# Side-chain changes in a nanobody designed against OLC1v1023494C1

The starting design is a nanobody that rests its CDR3 loop against a helix and a neighboring strand of OLC1v1023494C1, a protein from Oldenlandia corymbosa var. corymbosa. No experimental measurements are involved: all structures and binding effects here are computational predictions.

Target sequence, possibly a single domain: MRQKVVIKVVSMSDHKTRKKALKTVVSCFGVDSIALQGESKDKIEVIGEGMDAVTITKSLRKNVGHAEIVNLGPVD

Starting nanobody: QVQLQESGGGLVQAGGSLRLSCAASGGTISTYSMGWFRQAPGKEREFVAASSSSGGRTYYADSVRGRFTISRDNAKNTVYLEMNSLKPEDTAVYYCAAADVPGGGISHDLVIDFWGQGTQVTVSS

Structure prediction before any mutation:
Amino acid sequence: MRQKVVIKVVSMSDHKTRKKALKTVVSCFGVDSIALQGESKDKIEVIGEGMDAVTITKSLRKNVGHAEIVNLGPVD
Amino acid sequence: QVQLQESGGGLVQAGGSLRLSCAASGGTISTYSMGWFRQAPGKEREFVAASSSSGGRTYYADSVRGRFTISRDNAKNTVYLEMNSLKPEDTAVYYCAAADVPGGGISHDLVIDFWGQGTQVTVSS
Repeated sequence: MRQKVVIKVVSMSDHKTRKKALKTVVSCFGVDSIALQGESKDKIEVIGEGMDAVTITKSLRKNVGHAEIVNLGPVD
Repeated sequence: QVQLQESGGGLVQAGGSLRLSCAASGGTISTYSMGWFRQAPGKEREFVAASSSSGGRTYYADSVRGRFTISRDNAKNTVYLEMNSLKPEDTAVYYCAAADVPGGGISHDLVIDFWGQGTQVTVSS
């Protein structure tokens, strides 16, 4: 079953940070696609199967900085 | 460092097929996630397909799933996109892409490290 996770990440206005955040997420298990959301493009929408939202968030905190899950649920 | 060169584009009638090739030089594709993006006039570049560096996983945009097949031949350092049941809306410049990530869907152009120069695909009705 496909899931959607939305994660808010700090400092996404910085181009290097944005690239690092997206590369971090796409490297995690089960990620099929990624997109940026929000007016400031500070949220990463992640769609996939078998993803562990906690593990993705921990990887972002380790590699990038503060990150928090703001939405988690099935894809319509 | 890695250079990508696409070929195989052209004019084809709707319902037809094309096979695109992407030859890599200056590095081996075996360590990269490889993919295809496309850009139609007046639109943003969009993801088409990807093949992970390991595990053999493939990923497709919903608009091409079931019609397009990505494959790779590491021995020839080449990536292919087989396009079947082509539609006029598939008309675009197609770009080969490489990303230094272990796997996953490389569906955003910011994760791409190396781009090809593009090959035009035109699908007439």

Numbering is sequential along each chain, not by an antibody scheme. Binder V101, P102, H108, L110 and V111 cover the target's helical face, including L22, K23, V26 and S27, while binder D113 forms a salt bridge with K23. Binder G105 and S107 hydrogen-bond to the target backbone at V31 and I34. From CDR2, R57 and Y59 meet target D32.

All changes are to the binder. Each design is compared with the current lead, initially the starting design.

## 1. Y59F/G104F

Y59 in CDR2 lies against target D32, and G104 in CDR3 grazes target V26 and V31. The pair of changes is computed to be unfavorable. F59 has no lasting contact, and F104 only skims V26, V31 and D32. Losing the tyrosine hydroxyl may make the ring a poorer neighbor for an aspartate, while the added bulk at 104 finds little to grip.

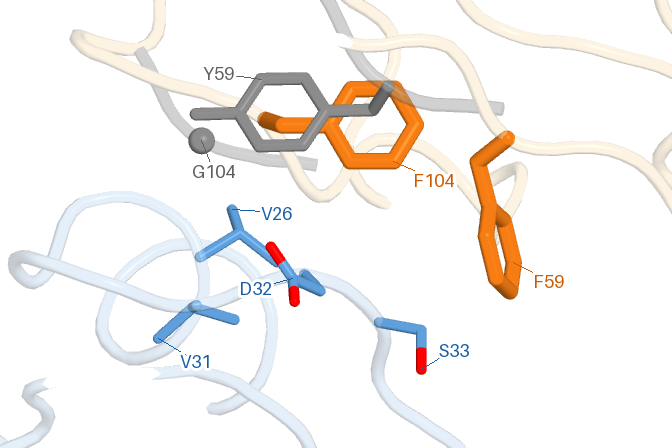
G104F and Y59F near target V26, V31, D32 and S33, with old side chains gray, new ones orange and target residues blue. These views use one predicted model apiece and draw its polar contacts as dashes; some don't hold up in repeat predictions, and the text doesn't count them.

## 2. H108M/D113E

In CDR3, H108 sits against target L22 and I34, and D113 pairs with target K23. The result is computed to be strongly unfavorable. The binder cannot be placed reliably, so its contacts offer no explanation. Glutamate keeps the charge, which suggests that its extra length, the loss of the histidine ring, or both may matter.

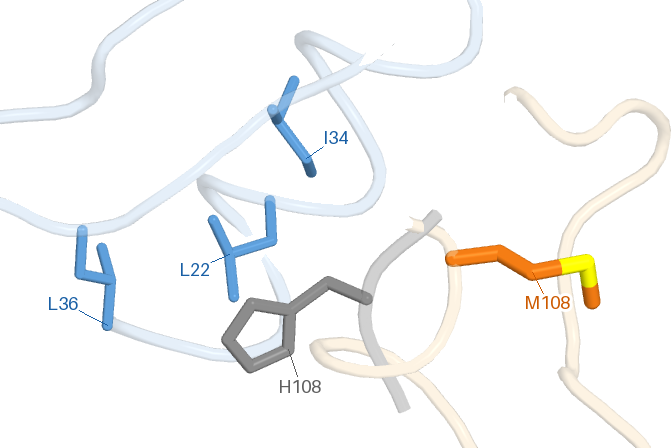
H108M with target L22, I34 and L36.

## 3. R57K/G103L

R57 in CDR2 forms a salt bridge with target D32, whereas G103 in CDR3 has no consistent partner. Replacing both is computed to be unfavorable, and the binding position becomes uncertain. Lysine may be a poor substitute for arginine's broad guanidinium group, or leucine may restrict a flexible stretch of the loop.

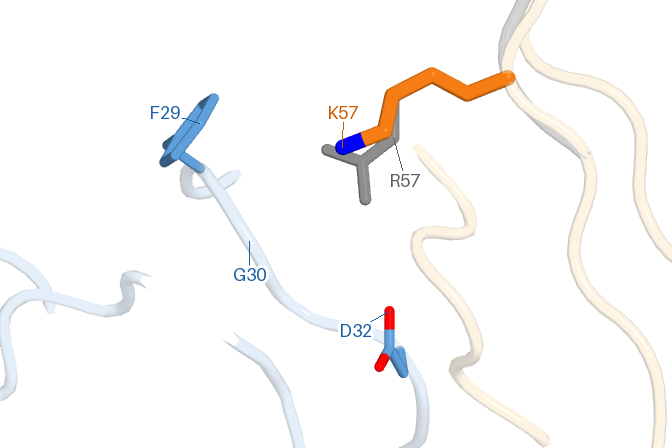
R57K, overlaid on the earlier design's pose, with target F29, G30 and D32.

## 4. V101S/P102H

V101 rests on target K23 and V26, and its CDR3 neighbor P102 on target S27. This design is computed to be unfavorable. S101 hydrogen-bonds to the backbone of V26, but H102 only brushes S27. The new bond probably does not repay the lost packing and proline rigidity.

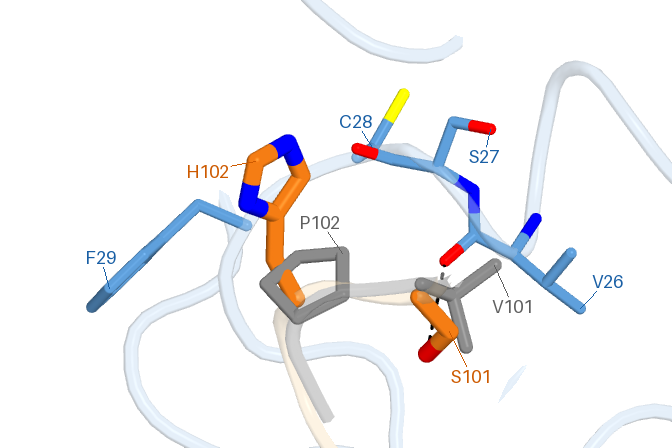
V101S and P102H with target V26, S27, C28 and F29, the old binder overlaid on the new pose.

## 5. V101E/D109P

V101 again starts against target K23 and V26, while D109, further along CDR3, makes no sustained contact. Together the changes are computed to be favorable, and this design becomes the current lead. E101 stays against V26 and hydrogen-bonds to target S27, although binder P102 loses its contact with S27 and G105 its backbone bond to target V31. Glutamate plausibly suits this spot by combining a nonpolar stem with a polar tip. P109 remains off the target and could help by stiffening the loop.

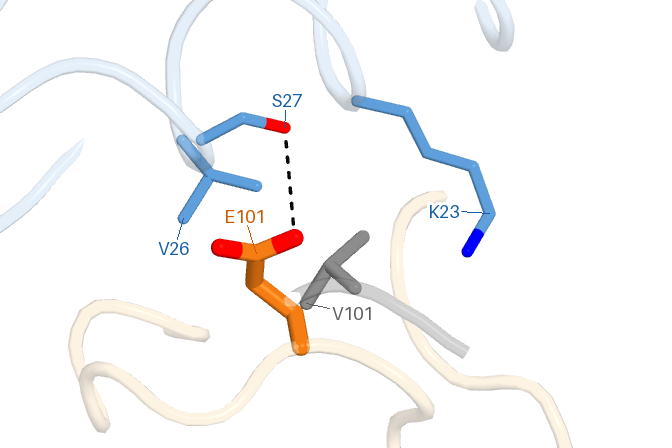
V101E with target K23, V26 and S27.

## 6. S107W/V111Y

S107 touches target S33 and hydrogen-bonds to the backbone of target I34. V111 nestles among target L22, K23 and V26, with its own backbone bonded to K23. Putting aromatic residues at these CDR3 positions is computed to be highly unfavorable. No dependable pose emerges, perhaps because one or both sites lack room for a large ring.

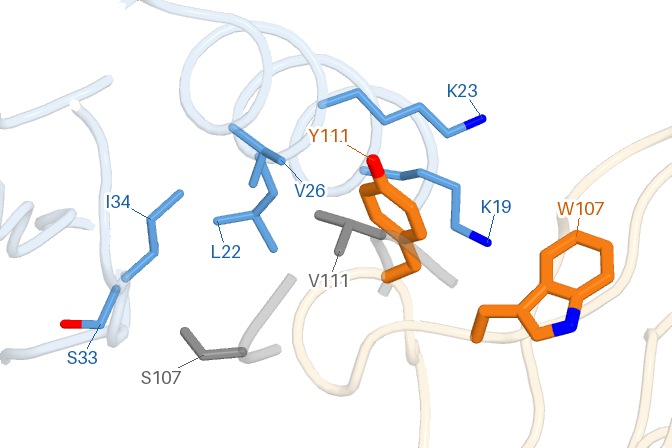
V111Y and S107W with target K19, L22, K23, V26, S33 and I34.

## 7. I106M/S107N

I106 in CDR3 lightly touches target V26, and S107 holds the strand at target S33 and I34. The combination is computed to be favorable and is carried forward as the current lead. N107 keeps the serine's contacts, while M106 has no regular partner. Binder G105 gains a backbone-to-backbone hydrogen bond with target D32, and binder H108 loses a contact with target L36. The loop may now sit better along the strand, though this design cannot separate the two changes.

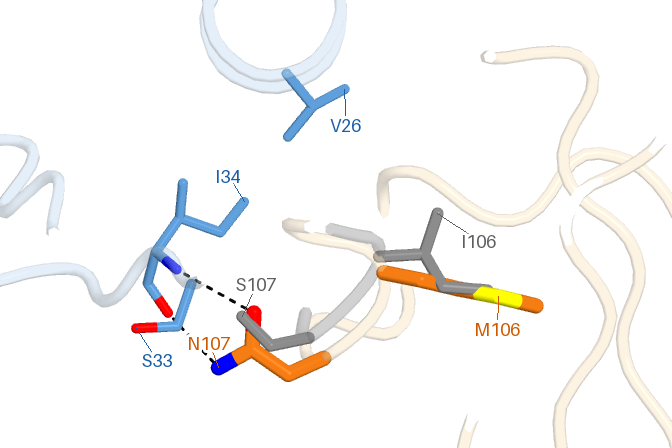
S107N and I106M with target V26, S33 and I34.

## 8. Y59N/N107S

In the current lead, Y59 both touches and hydrogen-bonds to target D32, and N107 engages target S33 and I34. The effect of changing both is computed to be unfavorable. N59 touches D32 without the hydrogen bond, and S107 preserves the strand contacts. Binder R57 gains packing and a hydrogen bond at target G30, but G105 loses its bond to D32. The weaker hold on D32 may outweigh that gain.

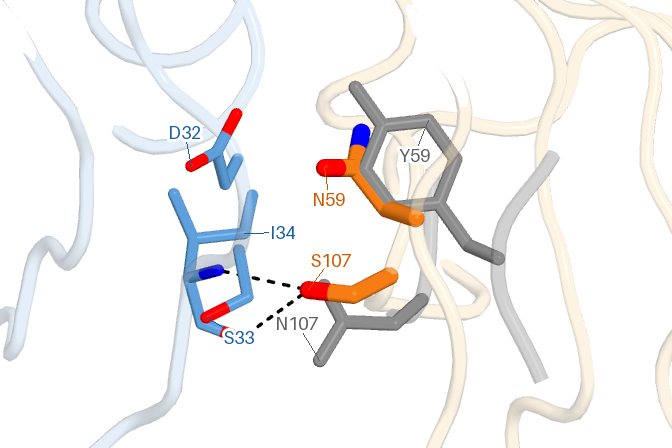
N107S and Y59N with target D32, S33 and I34.

## 9. D100E/N107S

D100 in CDR3 has no persistent target contact, while N107 lies against target S33 and bonds to I34. This pairing is computed to be markedly unfavorable. E100 is also unengaged, and S107 keeps the I34 bond but loses S33, while binder H108 regains target L36. The shorter serine may cover the strand less well, although these small shifts hardly explain so large a drop.

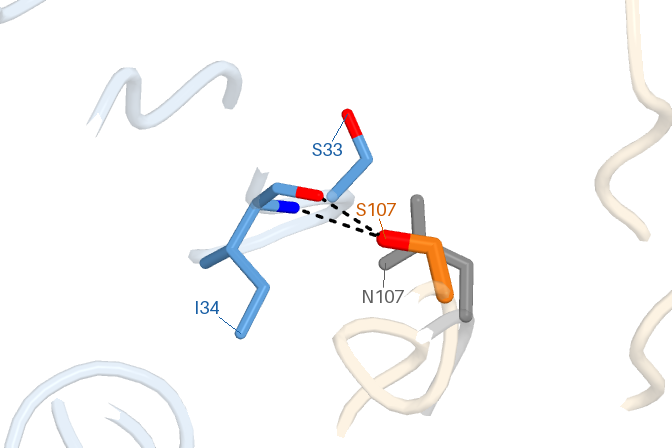
N107S with target S33 and I34.

## 10. E101V/N107S

E101 in the current lead forms a salt bridge with target K23, rests on V26 and hydrogen-bonds to S27, and N107 sits at target S33 and I34. Restoring both starting residues is computed to be strongly unfavorable. V101 retains only the V26 contact. S107 keeps the strand contacts, but binder G105 loses its bond to D32. Valine cannot supply glutamate's polar interactions, which probably accounts for part of the cost.

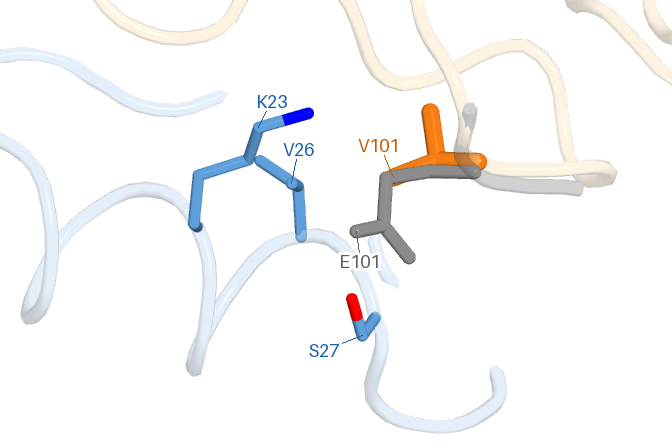
E101V with target K23, V26 and S27.

## 11. G105E/N107R

G105 in CDR3 shares a backbone hydrogen bond with target D32, and N107 bonds to the backbone of target I34 beside S33. The two charged replacements are computed to be very unfavorable, leaving the binder without a trustworthy placement. Long side chains may crowd this close approach to the strand, and E105 could also be repelled by D32.

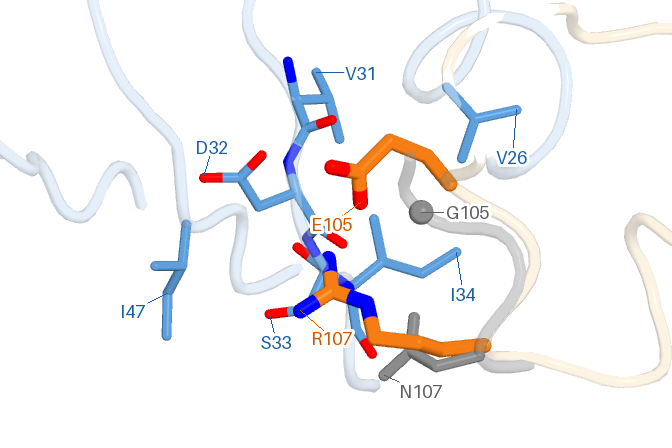
N107R and G105E, overlaid on the earlier design's pose, with target V26, V31, D32, S33, I34 and I47.

## 12. Y59N/D100E

Y59 touches and hydrogen-bonds to target D32, and D100 has no stable partner on the target. These changes are computed to be favorable, making this the current lead. N59 bonds to the backbone of D32, and E100 stays unengaged. Binder R57 gains packing and a backbone-directed hydrogen bond at target G30, and E101 settles against target S27, although G105 loses its bond to D32. The smaller asparagine may let CDR2 fit more closely. Both changes lost ground when paired with N107S, which points to that serine as the likely liability in designs 8 and 9.

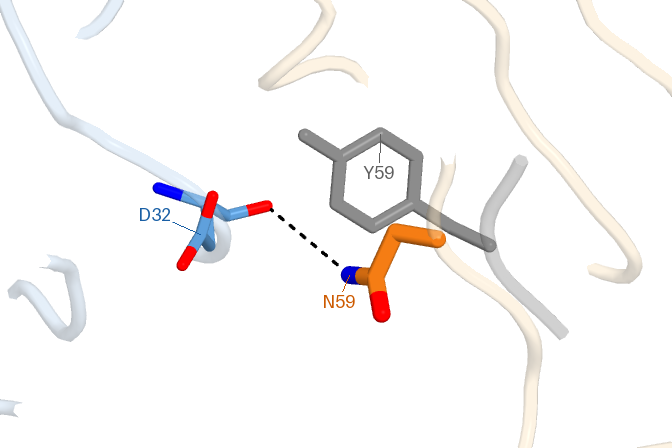
Y59N with target D32.

## 13. G103P/N107L

G103 grazes target V31, and N107 maintains its contacts with target S33 and I34. The outcome is computed to be strongly unfavorable, with no well-defined pose. Leucine resembles asparagine in size but has no side-chain hydrogen-bonding groups, and proline may force an unsuitable bend in CDR3. Either could be responsible.

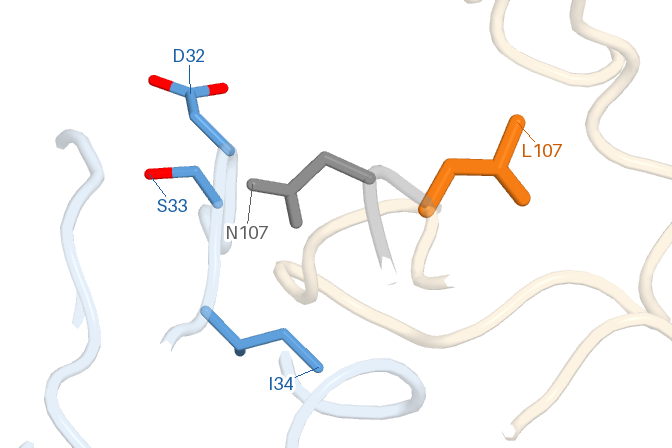
N107L, overlaid on the earlier design's pose, with target D32, S33 and I34.

## 14. N107S/P109D

N107 engages target S33 and I34, whereas P109 makes no lasting contact. Returning both to their starting residues is computed to be highly unfavorable. S107 keeps the same contacts and D109 gains none, but binder R65 now lies near the like-charged target R2. That repulsion and a less constrained loop may contribute. The contacts at the changed positions do not explain the loss.

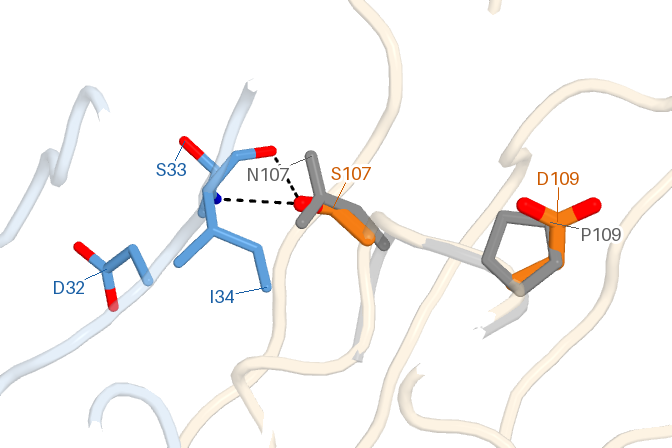
N107S and P109D with target D32, S33 and I34.

## 15. G104S/D113S

G104 skims target D32, and D113 forms its salt bridge with target K23. Serine at both CDR3 positions is computed to be sharply unfavorable. S104 hydrogen-bonds to D32, but S113 scarcely reaches K23, and binder V111 loses its backbone bond to that lysine. The weakened grip on K23 probably outweighs the new bond, though losing glycine's flexibility could also matter.

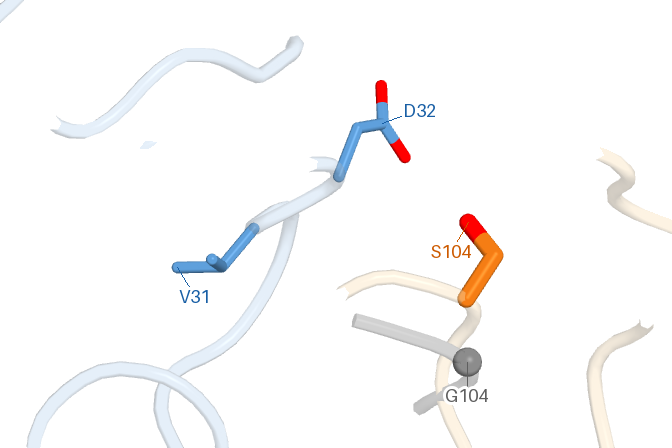
G104S with target V31 and D32.

## 16. E100N/M106I

Neither E100 nor M106 in CDR3 has a consistent target contact. Changing them is computed to be favorable, and the design becomes the current lead. N100 and I106 also stay off the target, while binder N59 gains packing against target D32. The contacts say little about the cause, which may lie in loop shape or the removal of a negative charge.

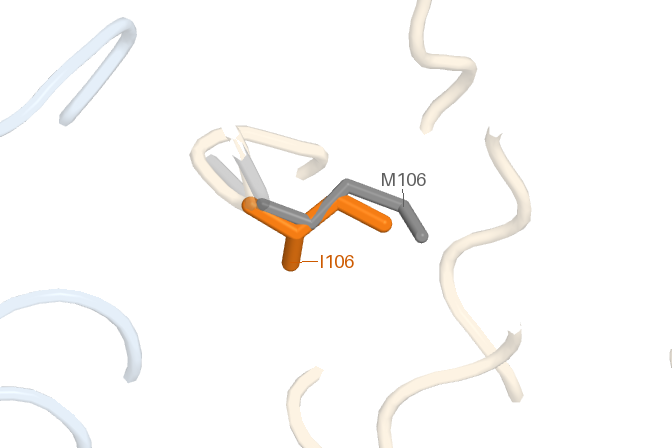
M106I, with no target residue close enough to be drawn.

## What the predictions favor

Design 16 is the best overall. It differs from the start by Y59N/D100N/V101E/S107N/D109P, a set computed to be strongly favorable, and its interface is predicted with confidence.

Final nanobody: QVQLQESGGGLVQAGGSLRLSCAASGGTISTYSMGWFRQAPGKEREFVAASSSSGGRTNYADSVRGRFTISRDNAKNTVYLEMNSLKPEDTAVYYCAAANEPGGGINHPLVIDFWGQGTQVTVSS

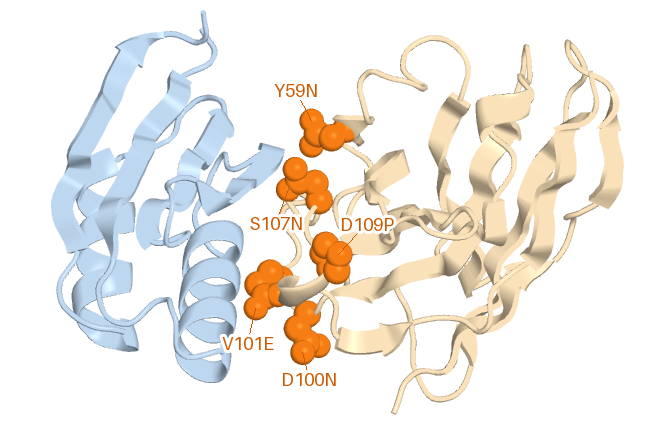
The final complex, with the target pale blue, the binder pale orange and side chains that differ from the start as orange spheres.

Because changes came in pairs, preferences at single positions remain inferences. On the target helix, the predictions favor acidic binder residues around K23: glutamate at 101, which also covers V26 and S27, and aspartate at 113. Binder H108, L110 and a compact V111 surround target L22, extending to I34, R18 and V26 respectively.

Along the target strand and the loop before it, the predictions favor arginine at binder position 57, reaching G30 and D32, and asparagines at 59 and 107, bonding to the backbone of D32 and I34. Every design that replaces N107 fares worse, even when serine keeps the same contacts. Proline at 109 and asparagine at 100 belong to the favored combination without holding the target directly.

The predictions argue against large aromatic residues at 107 and 111, against giving up the salt bridges to target K23 and D32, and against replacing the binder's glycines at 103 to 105.